Fitting a nanobody to a DUF2267 protein

The surface our binder covers is a stretch of helices and short loops, rich in leucine, methionine and glycine, on a DUF2267 domain-containing protein from Methylocystis.

Target: MEALIKRICESIGVDETVARAAVGHVLAFLQRELPNGPVADLIAKLPGSQEAIAAAASTHAEGLGGALEGLGGLIGGAAGDIMSLVGHLGGIGLGMGQMQKLAHEIFAHAEELVGKENVDKIIEAIPALAPFR

Starting nanobody: EVQLVESGGGLVQPGGSLRLSCAASGSIDDIYAMAWYRQAPGKGRELVAGIAFFDITAYADSVKGRFTISRDNAKNTLYLQMNSLRPEDTAVYYCAFLVRLSNRLDAQDYWGQGTLVTVSS

Here is the predicted structure of the unmutated complex.
């Protein structure tokens, strides 16, 4: 976890609090979409991930308010859940370019922990993530 | 601050077409999503169509195949092409953007003031 947070802080220019929150939101999303299999293996191999997920759950969901709250539901499926994630990350101050870098760093670190084959399975299970790789 | 200005509403006969536009002004750093809503007299506001990152689009079942949402990122402008209009499409149409402004730290949503579409024989 600490190595990932350091890479994110350096890559996208955020402080550790924002980086931990961002990782927490991404892991919570992945766990919800794929509660078993490669994501569970990743969480088991990433110390501090459960704390980050819990901390993200305690954050207000104000980033996807009002106008766009219904859009995720209308899109539906994993793509709709990704829209909700984008709202949360925007709510903590990440721009779209920073989100792209965040996703790249998380997937790169996940490949180091659980192997490229397992990360490929995550992308195959959630095709809407492919543009973020 | 950002302002959203809708245009293109009006009176049209059933089966006709209209093209709505929504132009955003202001110093916008990021646009995360854009949508059209409508509100008929005596009814709640409903989501009609939306467009998100990577041009992911979605439509309410009532407008699928008749309405097309699109955008011009260079102009920060959202469009709604409405074909085969029916009397039940009569409503005030609102655009909404989820954006981050240059002078803000977080994303916020903004609404236009609405443009009236009347479909009547």
């Amino acid at each position: 976890m600490e190595a990932l947070i350091k890479r994110i802080c350096e890559s996208i220019g955020v402080d550790e609090t924002v980086a931990r929150a961002a990782v927490g939101h991404v892991l919570a999303f992945l766990q919800r979409e794929l509660p078993n299999g490669p994501v569970a293996d990743l969480i088991a191999k990433l110390p501090g991930s459960q704390e980050a997920i819990a901390a993200a759950a305690s954050t207000h969901a104000e980033g996807l308010g009002g106008a766009l709250e219904g859009l995720g539901g209308l899109i539906g499926g994993a793509a709709g859940d990704i829209m909700s994630l984008v709202g949360h990350l925007g709510g903590i101050g990440l721009g779209m370019g920073q989100m792209q870098k965040l996703a790249h760093e998380i997937f790169a670190h996940a490949e180091e922990l659980v192997g490229k084959e397992n990360v490929d399975k995550i992308i195959e299970a959630i095709p809407a993530l492919a543009p973020f790789r | 601050e950002v302002q959203l200005v809708e245009s293109g509403g009006g009176l049209v006969q059933p089966g006709g077409s209209l093209r709505l536009s929504c132009a955003a002004s202001g110093s916008i750093d990021d646009i995360y999503a854009m949508a059209w809503y409508r509100q008929a007299p005596g009814k709640g506001r409903e989501l009609v169509a939306g467009i998100a990152f990577f041009d992911i689009t979605a439509y309410a079942d009532s407008v699928k195949g008749r309405f097309t949402i699109s955008r011009d990122n260079a102009k920060n402008t959202l469009y709604l092409q409405m074909n085969s209009l029916r009397p039940e499409d009569t409503a005030v149409y609102y655009c909404a953007f989820l954006v981050r402004l240059s002078n803000r730290l977080d994303a916020q949503d903004y609404w236009g003031q609405g443009t009236l579409v009347t479909v009547s024989s």

Every structure and binding change here comes from computation, and none has been measured. Numbering is sequential along each chain, with no antibody scheme. Each variant is built on, and compared with, the best design so far, called the reference.

Variant 1. Here's the deal with D30->E, Y32->E and D109->E: predicted binding is far worse. In the reference, CDR1's D30 and Y32 hydrogen-bond to the target's backbone, Y32 lies against target V86, G90, M96 and M99, and CDR3's D109 meets target A67. The variant cannot be placed reliably, but burying glutamate where that ring sits is plausibly costly.

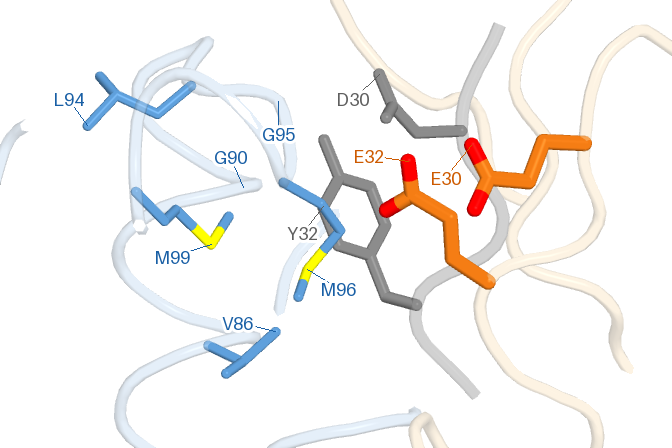
Y32->E and D30->E near target V86, M96 and M99, with old side chains gray, new ones orange and target residues blue. These views use one predicted model apiece and draw its polar contacts as dashes; a bond that most other predictions lack is treated as absent in the text.

Variant 2. With Y32->F, F53->L and L98->Q, predicted binding underperforms the reference. These remove the hydroxyl of Y32, a CDR2 ring lying among target I82, M83, V86, M96 and F132, and a greasy CDR3 contact with target L68. No dependable pose emerges to separate those losses.

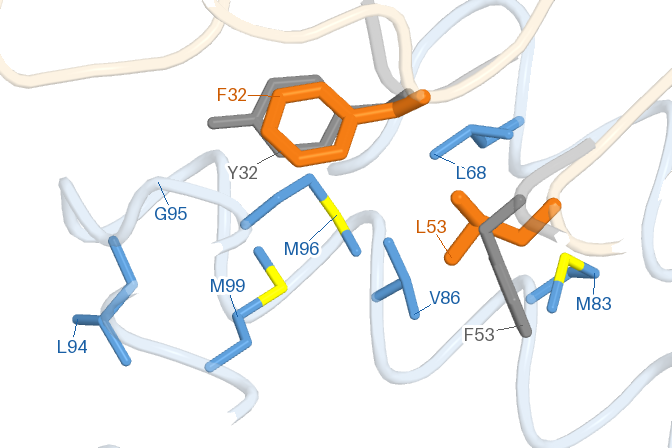
Y32->F and F53->L near target M83, V86 and L94.

Variant 3. The computed effect of F53->Y and R100->K is strongly positive. Tyrosine keeps most of the ring's hydrophobic neighbours and adds a hydrogen bond to target A79's backbone, plausibly anchoring it. In CDR3, lysine settles against target G93, which arginine only grazes. Either edit could contribute, and both enter the reference.

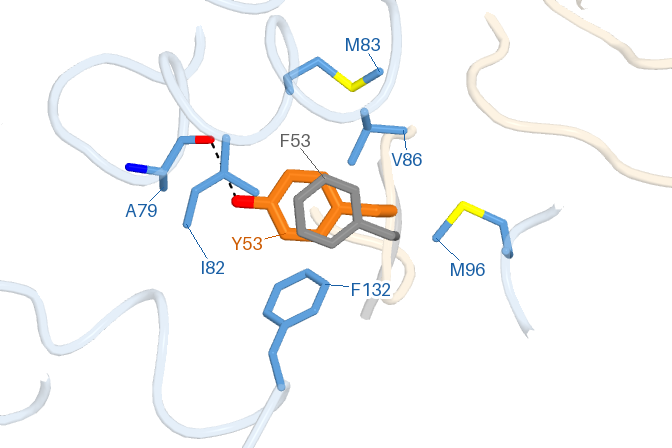
F53->Y near target A79, I82, M83 and F132.

Variant 4. With L98->V, D106->G and A107->P in CDR3, the binder is expected to bind more tightly. Valine reaches target L64 as well as L68, while glycine loosens the contact with target G91. Proline stays against target G90 without alanine's backbone hydrogen bond, and may help by stiffening the loop. All three carry forward.

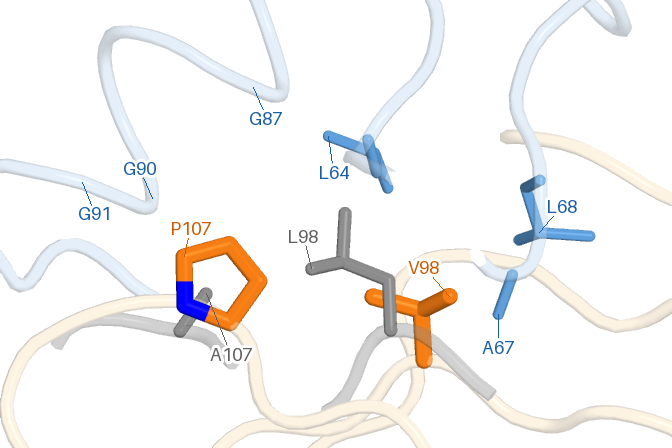
A107->P and L98->V near target L64, L68 and G90.

Variant 5. My read on D30->E and A96->K: a large predicted loss in affinity. Glutamate keeps the hydrogen bond to target M96. Lysine presses on target A67, which alanine only skims, and framework Y37 and W111 lose that residue. A long, charged side chain probably fits poorly there.

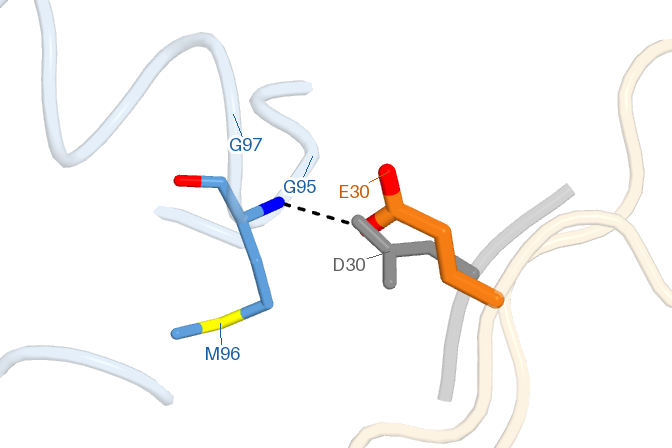
D30->E near target G95 and M96.

Variant 6. Under D30->S and F54->G, modelled affinity moves downward. Serine preserves the hydrogen bond to target M96, but glycine gives up the CDR2 ring's hold on target Q100, P131 and F132. That lost surface looks the likelier cause.

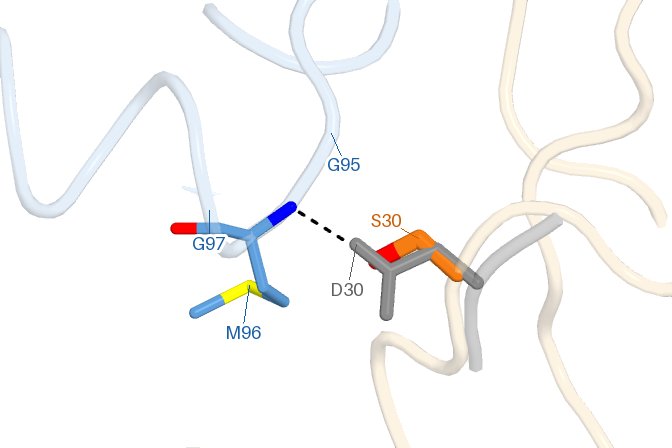
D30->S near target G95, M96 and G97.

Variant 7. Here's the deal with F54->I, K100->L and P107->N: the prediction is much weaker binding. The original residues meet the target around P131, L94 and G90, respectively. Where their replacements sit is uncertain, so contacts cannot explain the drop.

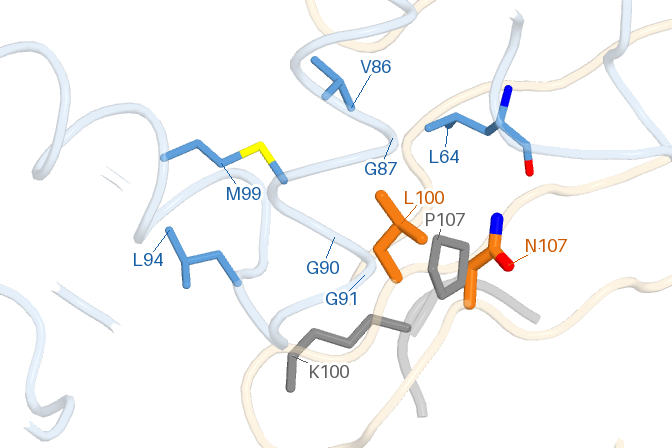
K100->L and P107->N laid onto the reference pose, near target G90 and L94.

Variant 8. Carrying Y53->F, F54->G and P107->S, the binder falls far short of the reference in predicted binding. It lacks the hydroxyl that reaches target A79, the ring against target P131 and the rigid proline beside target G90. Its own placement is unresolved.

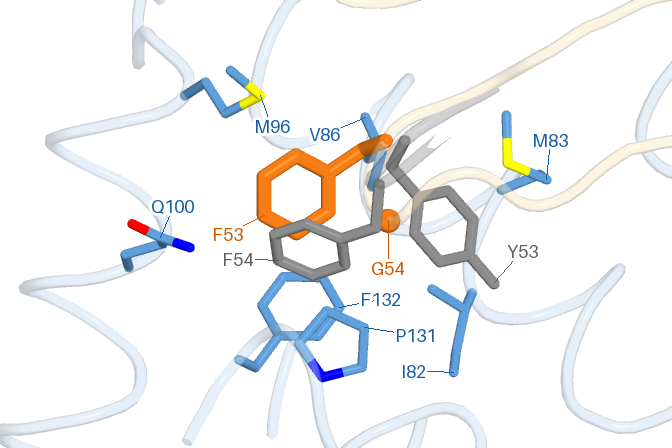
Y53->F and F54->G near target M83, P131 and F132.

Variant 9. The modelled effect of G50->A, Y59->F and P107->A is strongly negative. In CDR2, A50 gains contact with target L71, and position 59 still only brushes target L74. A107 eases away from target G90. These modest shifts do not explain so large a loss.

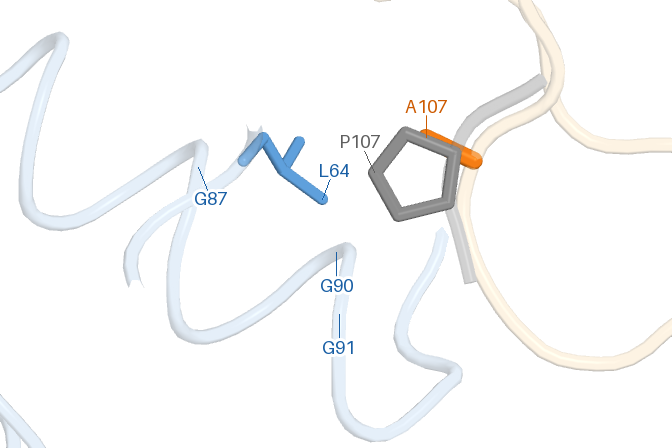
P107->A near target L64, G90 and G91.

Variant 10. With G50->K and F54->I, the binder is expected to bind far less tightly. Lysine brings a charge against target L74, and isoleucine keeps only target P131 of the ring's partners. The binder's L47 loses target L71 and Y53 loses its hydrogen bond, suggesting that bulk at position 50 disturbs the fit.

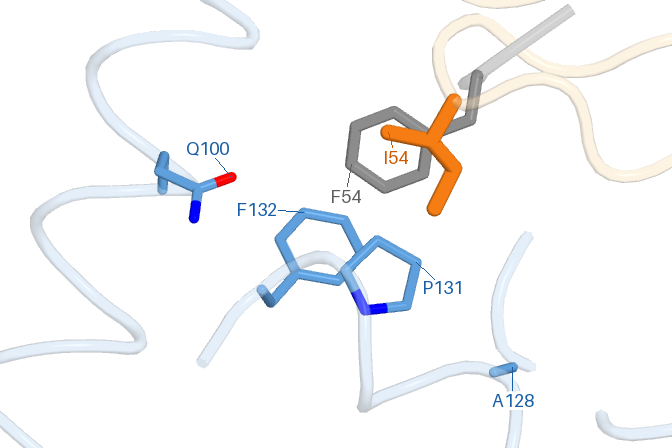
F54->I near target Q100, P131 and F132.

Variant 11. My read on V98->T and G106->I: a steep fall in predicted affinity. Threonine keeps valine's contacts and adds a hydrogen bond to target L68's backbone, while isoleucine, like glycine, hardly reaches the target. The binder's Y53 loses its bond to target A79, so a local gain may come with a poorer fit elsewhere.

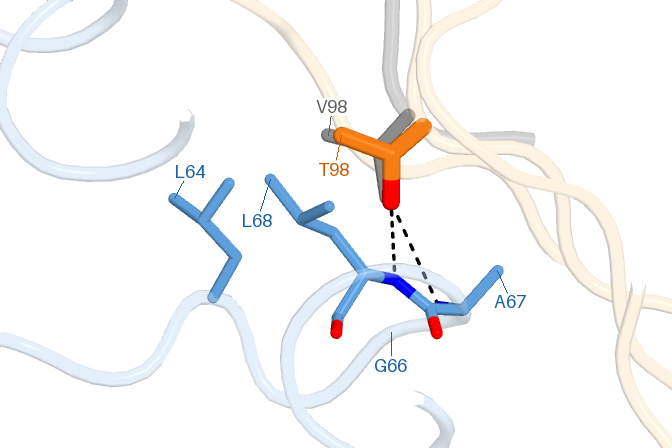
V98->T near target L64 and L68.

Variant 12. Under Y53->F, F54->G and V98->L, computed affinity drops sharply. F53 loses target A79, I82 and M83 while gaining M96, and G54 holds no lasting contact. Leucine meets the same target residues as valine, which points toward the CDR2 edits.

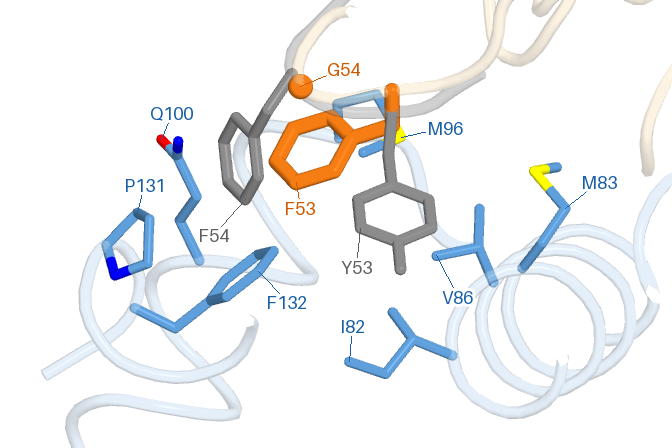
Y53->F and F54->G near target I82, M96 and F132.

Variant 13. Here's the deal with A58->W, G106->V and P107->H: modelled binding is far worse. All three add bulk, in CDR2 against target L74 and I75, and in CDR3 beside target G90. Crowding is plausible, though there is no trustworthy pose to confirm it.

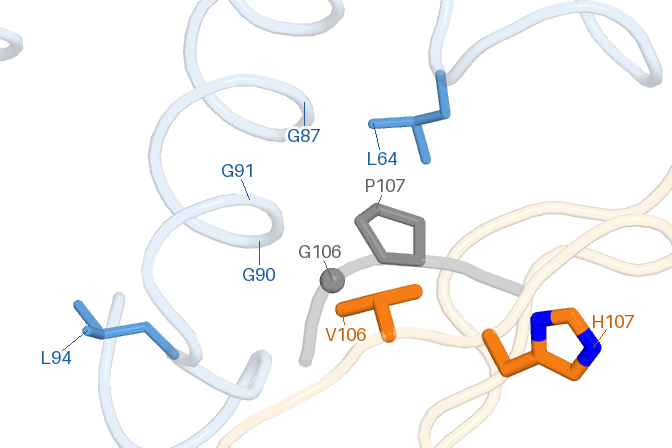
P107->H and G106->V laid onto the reference pose, near target G90 and G91.

Variant 14. With A35->W, V98->F and P107->Q, predicted binding trails the reference badly. CDR1's tryptophan reaches target A67, phenylalanine keeps valine's partners, and glutamine hydrogen-bonds to target G91's backbone. Yet the binder's L47 loses target L71, and Y53 loses target A79 and I82. The larger side chains may push the binder out of position.

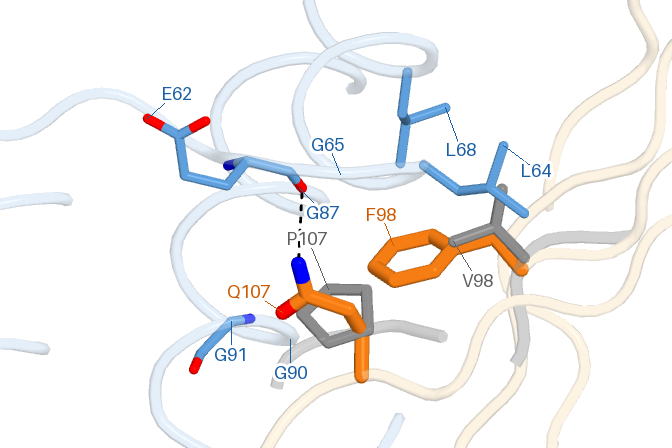
P107->Q and V98->F near target L64, L68 and G91.

Variant 15. The predicted effect of D30->S, I56->L and A96->V is positive. Serine keeps the hydrogen bond to target M96 and touches G95, and CDR2's leucine retains target I75. Valine closes on target A67 without the charge that lysine brings, a plausible benefit, although no edit is isolated. All three join the reference.

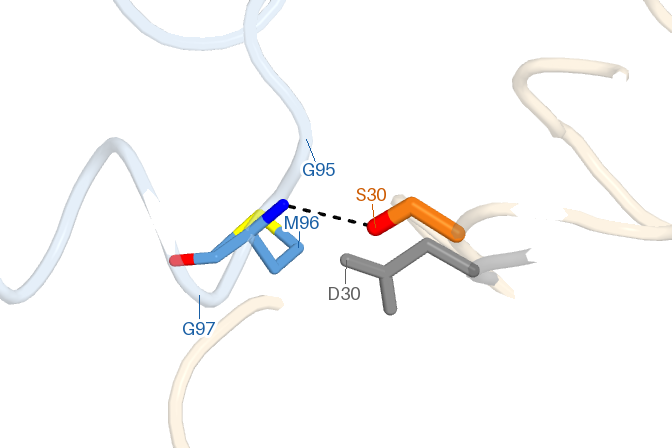
D30->S near target G95 and M96.

Variant 16. With G50->L, A52->R and Y53->V, expected binding is much weaker. Position 50 grows beside target L71, arginine replaces an alanine nestled against target M83, and the tyrosine ring disappears. Any of these could hurt, and the complex is too uncertain to say which.

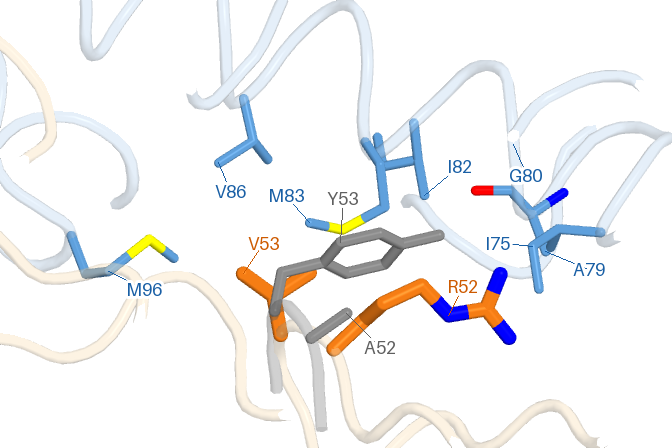
Y53->V and A52->R near target A79, I82 and M83.

Variant 17. My read on Y53->D and L105->T: a major loss in computed affinity. Aspartate abandons tyrosine's contacts and merely grazes target M96, while CDR3's position 105 is peripheral before and after. Swapping a ring for a short acid in a hydrophobic patch is the likely problem.

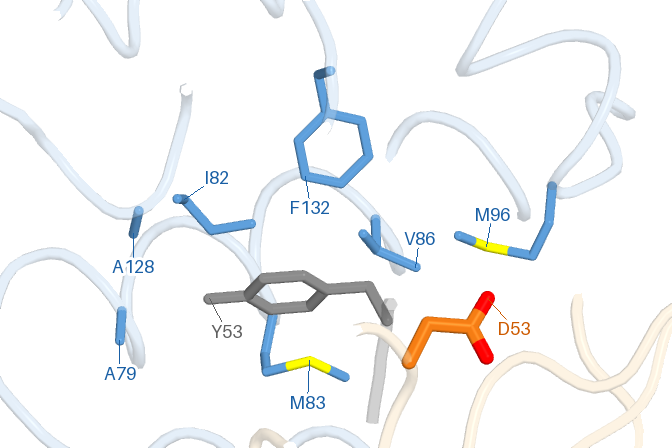
Y53->D near target I82, M83, M96 and F132.

Variant 18. Under G50->I, Y53->D and Y59->F, predicted affinity moves far downward. The reference's G50 and Y59 only skim target L71 and L74, whereas Y53 is well embedded. No reliable pose results, but the outcome agrees with the other variants that enlarge G50 or replace Y53.

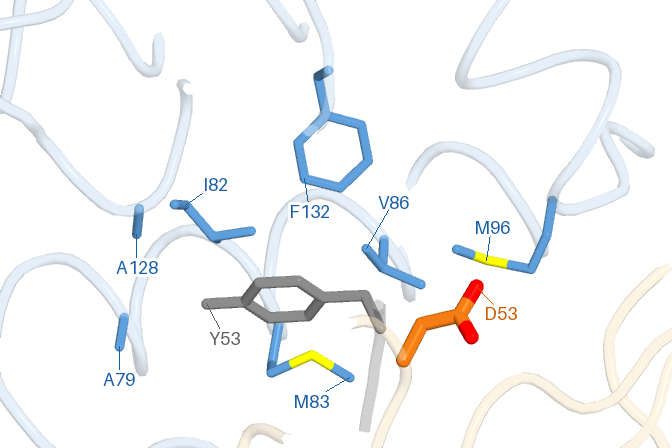
Y53->D near target A79, M83 and F132.

The best design overall is variant 15, which accumulates the edits of variants 3, 4 and 15. It has a confidently modelled interface and is predicted to bind far better than the start.

Final nanobody: EVQLVESGGGLVQPGGSLRLSCAASGSIDSIYAMAWYRQAPGKGRELVAGIAYFDLTAYADSVKGRFTISRDNAKNTLYLQMNSLRPEDTAVYYCVFVVKLSNRLGPQDYWGQGTLVTVSS

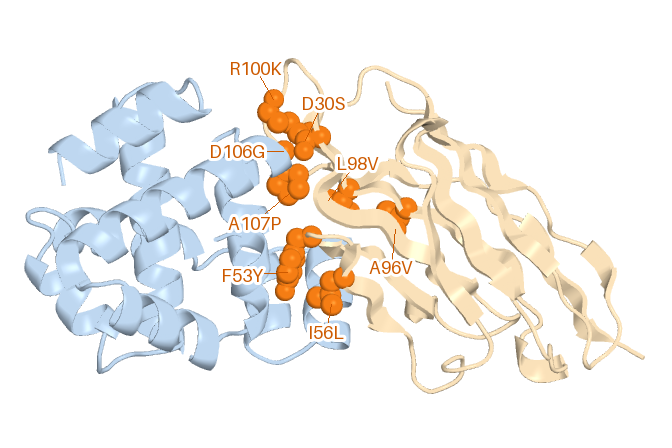
The final complex, target pale blue and binder pale orange, with side chains that differ from the start as orange spheres.

So what does this target want? The predictions favor aromatic rings on its hydrophobic patches: binder Y32 against target V86, M96 and M99, Y53 against target I82, M83 and F132, and F54 against target P131. Polar groups do well reaching exposed backbone, with binder S30 bonding to target M96, Y32 to L94, Y53 to A79 and D109 to A67.

Around these, the predictions favor modest nonpolar side chains: binder L47, L56 and A58 along target L71 to I75, A52 at target M83, and V96 and V98 at target A67 and L68. They also favor keeping the binder's G50 and its G106–P107 pair.

Since edits always come in groups, each preference is an inference. Still, the predictions argue against removing those rings, putting charges on the hydrophobic face, or adding bulk at binder positions 35, 50, 58 and 107, even when it offers a new contact.